The target was the ribosomal processing cysteine protease Prp from Bacillales.

Target sequence: MIYVTIERLALDTPHILSFVVEGHAEFDVKGKDLVCAAVSAISVGTCNSIESLTGVIPIHEMEPGLLDVTIPDSARDNSETWNQVQLIIESMLVMLQTIEQTYGDYITIETIYHKGG

Starting minibinder sequence: QNRNLSRAAFEVLARAILSALQRLSGGEDFDEVAEETYDLLYDAYIENGFTDEEYDYITGMAALFLDAFEEALRRRAQ

Folding the sequences together gives this model.
Amino acid sequence: MIYVTIERLALDTPHILSFVVEGHAEFDVKGKDLVCAAVSAISVGTCNSIESLTGVIPIHEMEPGLLDVTIPDSARDNSETWNQVQLIIESMLVMLQTIEQTYGDYITIETIYHKGG
Amino acid sequence: QNRNLSRAAFEVLARAILSALQRLSGGEDFDEVAEETYDLLYDAYIENGFTDEEYDYITGMAALFLDAFEEALRRRAQ
């Protein structure tokens, strides 16, 4: 099972602060291997795109079947840059949700809120 | 407003990924699927009037997911 967790700031200010993708290295079942490959490429590509397109360097840990990405608070210093980062991560979410629509038995996407209270 | 990326470009990319995934899962030839994926993205670039930055983004992402698909298929053969 692939697990995607999106951390947003709050319900009324839903800026994405971090994302974690795990379980995307299960290659033992035909068909599931390609879903894992897609999710891995989308998530790593998103991390690389943030730096390439905006200059923001995400704080990240990467291991087989685990990617943990946090956007540094300093990215909020320029609103245009911050909005670009947000848009790139929303693109990742659109792609993962599109896969989930057909392959929902293999992938779960959850949102958590930093200001949970 | 961010003119470098649009939701239309994201949706085109997402459909291209899903289509390639489904076709490869069904046993279609990798080189054929890859070529047609890039053709689809180029057609979308022209038809939607995407910026060069949007086109670079969607083709760059396509290269990453196609490389990952090819590797997964290669592992099956071993």
């Amino acid at each position: 099972m692939i697990y995607v967790t999106i951390e947003r700031l709050a319900l009324d200010t839903p800026h994405i602060l971090s994302f974690v993708v795990e379980g995307h290295a299960e290659f033992d079942v035909k068909g599931k291997d390609l879903v894992c490959a897609a999710v891995s490429a989308i998530s790593v590509g998103t991390c690389n795109s943030i730096e390439s397109l905006t200059g923001v360097i995400p704080i990240h840990e990467m291991e087989p079947g685990l990617l943990d990405v946090t956007i540094p608070d300093s990215a909020r210093d320029n609103s245009e840059t911050w909005n670009q980062v947000q848009l790139i991560i929303e693109s990742m979410l659109v792609m993962l949700q599109t896969i989930e629509q057909t392959y929902g038995d293999y992938i779960t996407i959850e949102t958590i809120y930093h200001k949970g209270g | 407003q961010n003119r470098n990326l649009s939701r239309a470009a994201f949706e085109v990319l997402a459909r291209a990924i899903l289509s390639a995934l489904q076709r490869l899962s069904g046993g279609e030839d990798f080189d054929e699927v890859a070529e047609e994926t890039y053709d689809l993205l180029y057609d979308a670039y022209i038809e939607n009037g995407f910026t060069d930055e949007e086109y670079d983004y969607i083709t760059g992402m396509a290269a990453l997911f196609l490389d990952a698909f090819e590797e997964a298929l290669r592992r099956r053969a071993q």

All structures and effects on binding described here were computed rather than measured, and may be mistaken.

## F69W

The first candidate enlarged Phe69, in the binder's third helix, which lay against target Leu34 and Ala38. The swap was predicted to be strongly deleterious, and the starting design remained the parent sequence. The candidate could not be placed reliably on the target. Tryptophan may be too large for the space that phenylalanine filled.

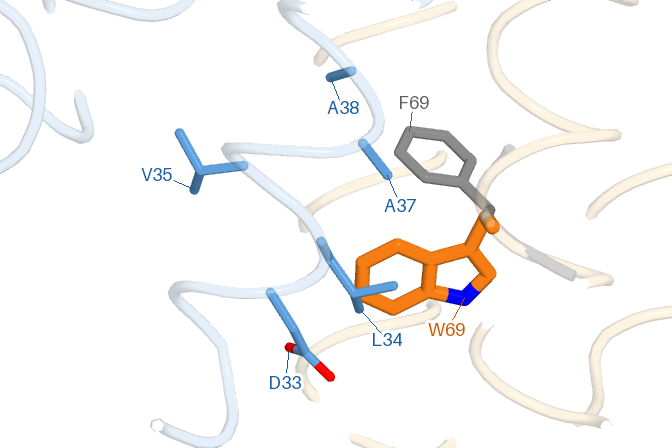
F69W laid onto the parent's pose, with the old side chain in gray, the new one in orange, and target residues including Leu34, Ala37 and Ala38 in blue. Each close-up shows one of several predicted models, with close polar atoms joined by dashes; the text counts only contacts that most of the models share.

## R76Y

Further along helix 3, binder Arg76 formed a salt bridge with target Asp33. With tyrosine there, computed binding went down sharply, and the swap was dropped. No dependable bound structure emerged. A neutral ring cannot form a salt bridge, which probably contributed to the loss.

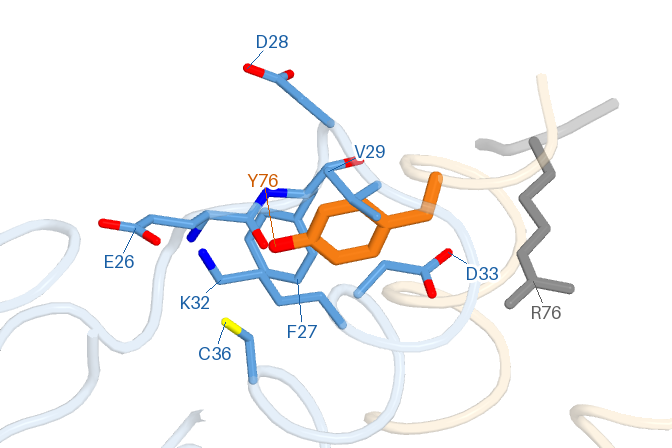
R76Y laid onto the parent's pose, near target Phe27, Asp28, Lys32 and Asp33.

## L73I

Binder Leu73, in helix 3, rested on target Leu34. Changing it to isoleucine was predicted to be neutral, so leucine stayed. Ile73 only grazed Leu34, suggesting that this hydrophobic contact could loosen at little cost.

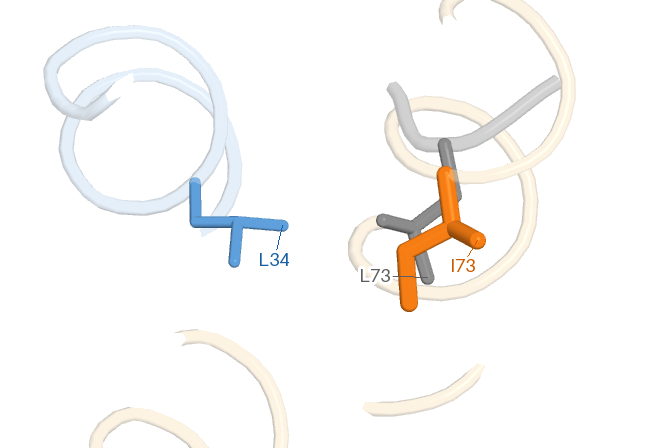
L73I beside target Leu34.

## F10D

This candidate put aspartate in place of Phe10, which sat in the binder's first helix against target Leu87 and Ser91. It was far less likely to bind, by the model, and was set aside. Its position on the target was uncertain. The likely problem was trading a large nonpolar ring for a charge that is costly to shield from water.

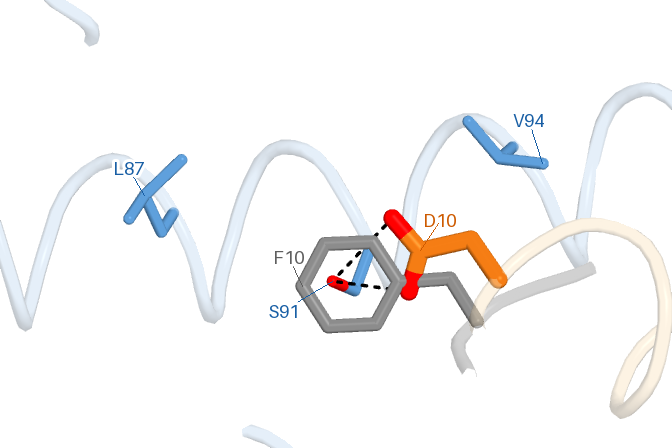
F10D with target Leu87, Ser91 and Val94.

## R76K

Binder Arg76, the partner of target Asp33, was next changed to lysine, which is also positively charged. The result was a large predicted loss, and arginine was retained. The model found no convincing way to seat this candidate. Since both lysine and tyrosine fared badly, the site probably depends on arginine's reach and its flat, hydrogen-bonding guanidinium group, beyond charge alone.

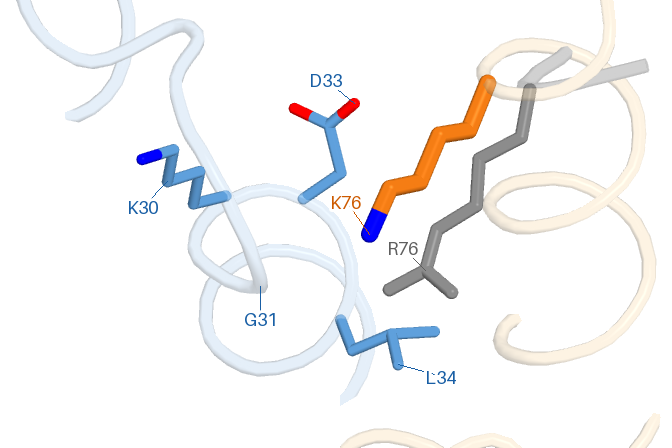
R76K with target Lys30, Gly31, Asp33 and Leu34.

## S25D

Binder Ser25, in helix 1, made only glancing contact with target Leu34 and Tyr103. With aspartate, predicted binding was much stronger, and this candidate became the parent sequence.

Asp25 touched the same residues just as lightly. Elsewhere, binder Phe69 gained contact with target Ala37, while binder Leu21 lost contact with target Val35. These small shifts do not explain so large an effect. A longer-range influence of the new negative charge is one possibility.

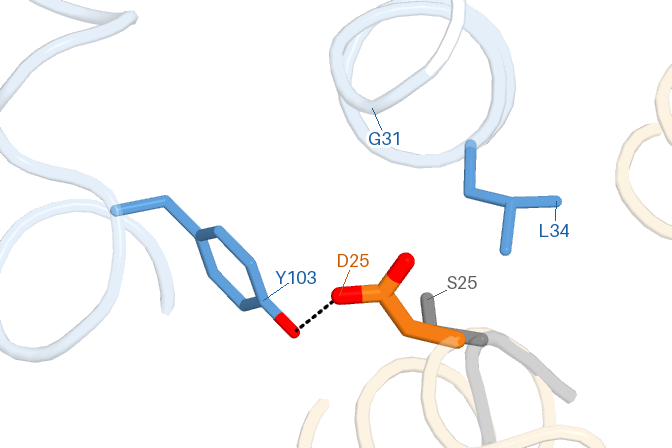
S25D near target Gly31, Leu34 and Tyr103.

## L13R

In helix 1, binder Leu13 leaned on target Met95. Arginine at this position was predicted to be deleterious and was not carried forward.

Arg13 kept the Met95 contact and formed a hydrogen bond to target Ser91. However, binder Tyr57 lost its own hydrogen bond to Ser91, and binder Met61 and Phe69 lost their packing with target Met95 and Ala37, respectively. Fitting a long, charged side chain into this largely nonpolar patch may have cost more than the new hydrogen bond returned.

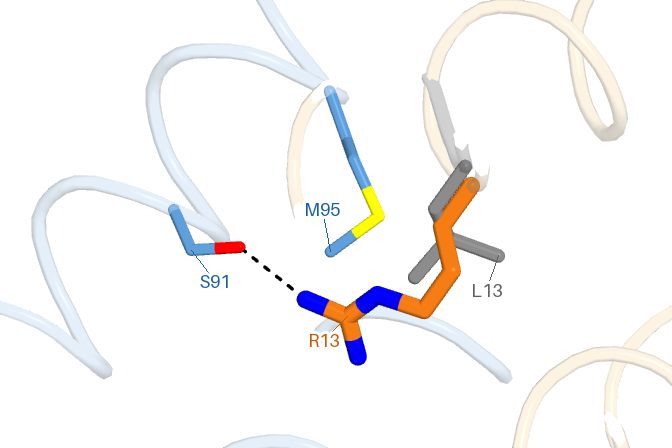
L13R with target Ser91 and Met95.

## F10I

Isoleucine replaced binder Phe10, whose ring met target Leu87 and Ser91. Computed binding went up, and F10I joined S25D in the parent sequence.

Ile10 lay against target Ser91 and Val94, while binder Leu5 took over the contact with Leu87. Binder Leu18 and Leu21 also gained packing with target Thr102 and Val35, respectively. A smaller side chain that, unlike aspartate, stayed hydrophobic may have let helix 1 settle better along its length. The hydrogen bond from binder Tyr57 to target Ser91 was lost here too, so it appears dispensable.

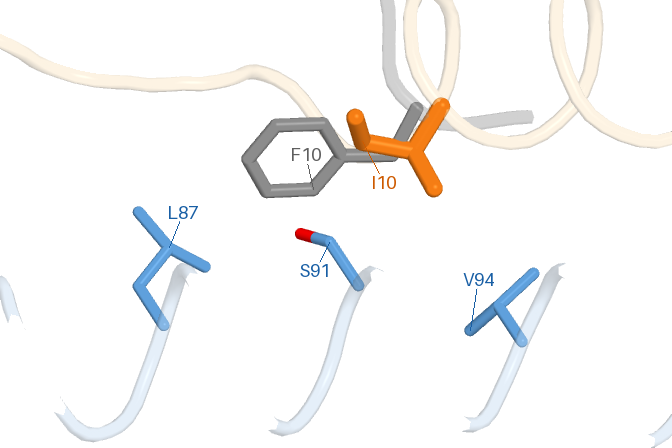
F10I with target Leu87, Ser91 and Val94.

## Q1F

Gln1, in the loop at the binder's N-terminus, brushed target Glu80. Swapping it for phenylalanine left predicted binding about the same, and the parent sequence stood. Phe1 reached target Leu87, but a contact made from a presumably flexible chain end may be worth little.

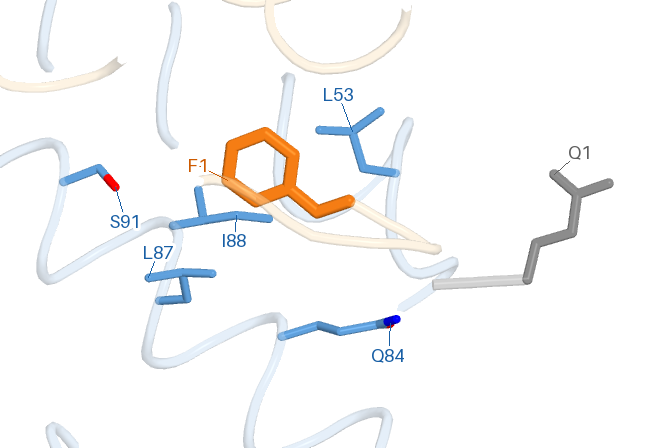
Q1F, with the parent laid onto the new pose, near target Gln84, Leu87 and Ile88.

## D25L

In the current parent sequence, binder Asp25 sat against target Leu34. Leucine in its place brought a large predicted loss, so aspartate was kept. No trustworthy arrangement of the complex was found. Although a neighboring leucine might seem to invite a hydrophobic partner, aspartate outperformed both serine and leucine here, which points to a role for its carboxylate.

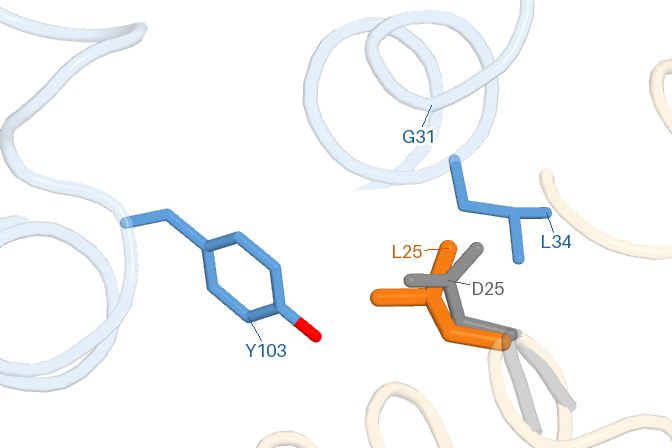
D25L laid onto the parent's pose, near target Gly31, Leu34 and Tyr103.

## M61I

From helix 3, binder Met61 stretched across target Ile42, Gly45 and Met95. The isoleucine candidate was less likely to bind, by the model, and went no further. Ile61 made only faint contact with target Ser49 and Met95. Methionine's long, flexible chain probably reaches into the space beside Gly45 in a way that a shorter, branched one cannot.

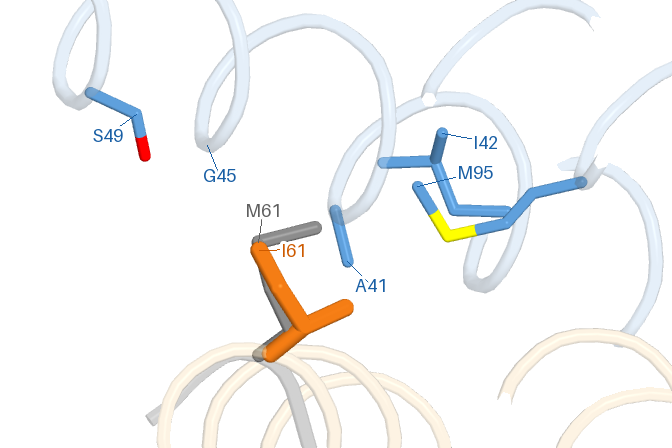
M61I with target Ile42, Gly45, Ser49 and Met95.

## F65V

Binder Phe65, also in helix 3, only skimmed target Ala41. The swap to valine was predicted to be beneficial, and the parent sequence now carried F10I+S25D+F65V.

Val65 nestled against target Ala38 and Ala41. A compact side chain seems to fit this alanine-lined helix face better than a bulky ring does. The predicted gain came even though binder Asp25 and Met61 lost their packing with target Leu34 and Ile42, respectively.

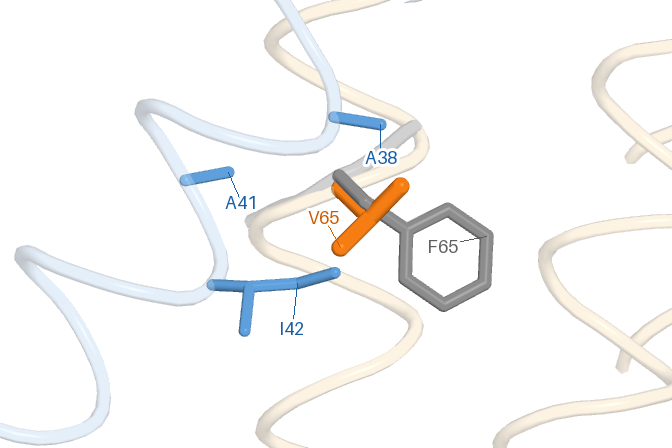
F65V with target Ala38, Ala41 and Ile42.

## I17L

Binder Ile17, in helix 1, contacted target Ile42 and Met95. Computed binding held roughly level with leucine there, and the swap was not adopted. Leu17 met both residues more lightly, so close packing at this position may not be essential.

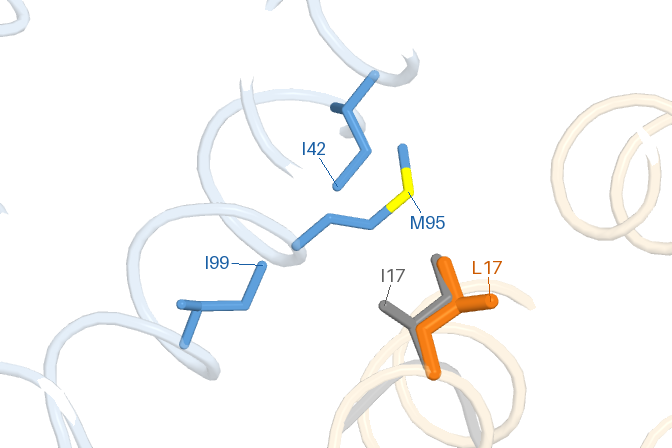
I17L with target Ile42, Met95 and Ile99.

## N2S

Asn2, in the binder's N-terminal loop, had no lasting contact with the target. Serine was predicted to be neutral, leaving the parent sequence unchanged. Ser2 lightly touched target Glu80 and Gln84, and binder Arg76 lost a contact with target Leu34. As with Q1F, the tip of the chain seemed to matter little.

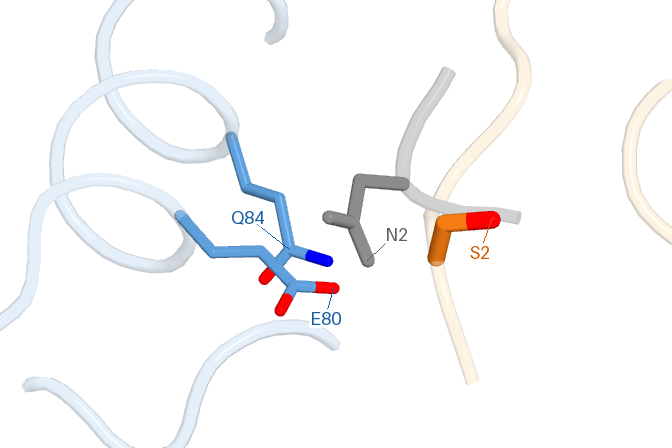
N2S near target Glu80 and Gln84.

## I17Q

This candidate placed polar glutamine where binder Ile17 met target Ile42 and Met95. It was about as likely to bind as the parent sequence, by the model, and isoleucine remained. Gln17 still lay against Met95, while binder Val65 picked up a contact with Ile42. That neighbor may have made up for the packing that glutamine gave up.

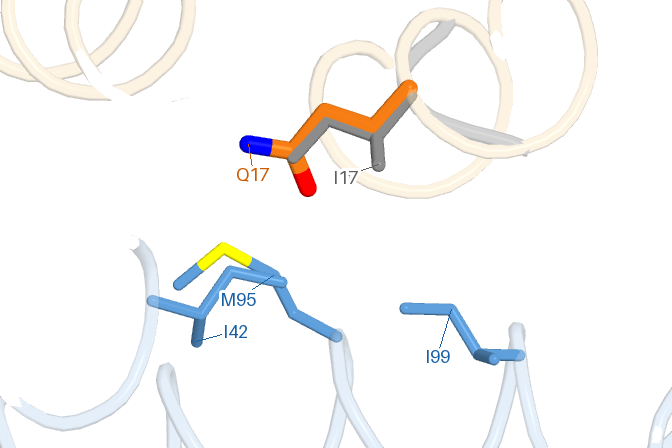
I17Q with target Ile42, Met95 and Ile99.

## R75E

This swap reversed the charge of binder Arg75, in helix 3, which rested against Phe27 in a target loop. There was no clear predicted gain or loss, and it was not kept. Glu75 made no persistent target contact, suggesting that neither the Phe27 contact nor the positive charge contributed much.

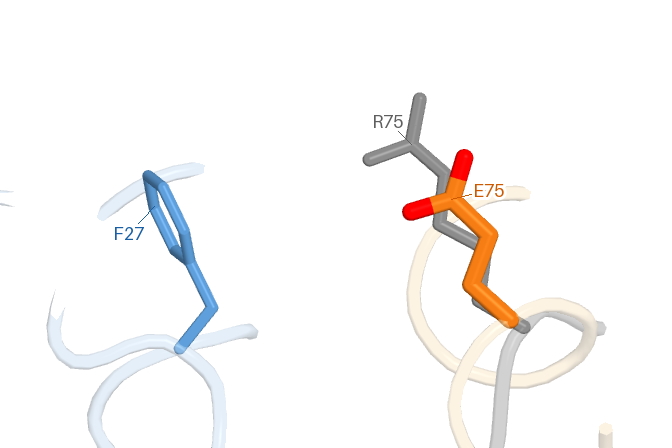
R75E near target Phe27.

## Final design

The best candidate overall was F10I+S25D+F65V, with a confidently modelled interface and much stronger predicted binding than the starting design.

Final sequence: QNRNLSRAAIEVLARAILSALQRLDGGEDFDEVAEETYDLLYDAYIENGFTDEEYDYITGMAALVLDAFEEALRRRAQ

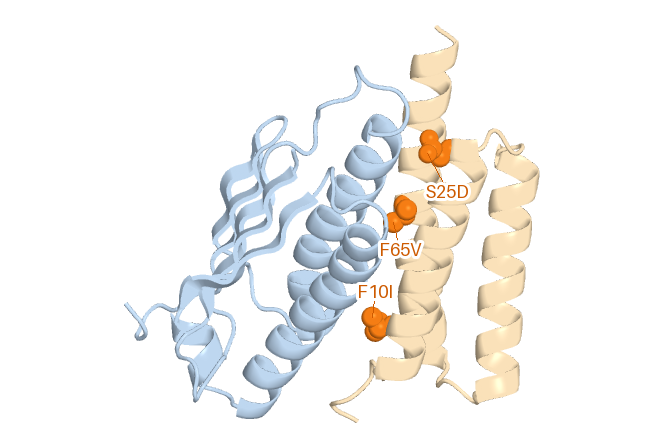
The whole final complex, with the target in pale blue, the binder in pale orange and the side chains of F10I+S25D+F65V as orange spheres.

## What the predictions favor

The predictions favor a mostly hydrophobic face built from two binder helices. In helix 1, Ile10, Leu13, Ala14 and Ile17 covered the target surface around Val94 and Met95, while Leu18 and Leu21 extended the contact to target Tyr103. In helix 3, Met61, Val65, Ala68 and Phe69 followed the target helix from Leu34 to Gly45. Size mattered within this face: the model preferred compact, branched hydrophobic side chains at binder positions 10 and 65, flexible methionine at 61 and phenylalanine at 69.

Two charged binder residues were also favored: Arg76, paired with target Asp33, and Asp25, whose advantage the contacts did not explain. Binder positions 1, 2, 17, 73 and 75 tolerated the swaps tried. The predictions argue against aspartate at 10, arginine at 13, leucine at 25, isoleucine at 61 and tryptophan at 69, and against replacing Arg76, even with lysine.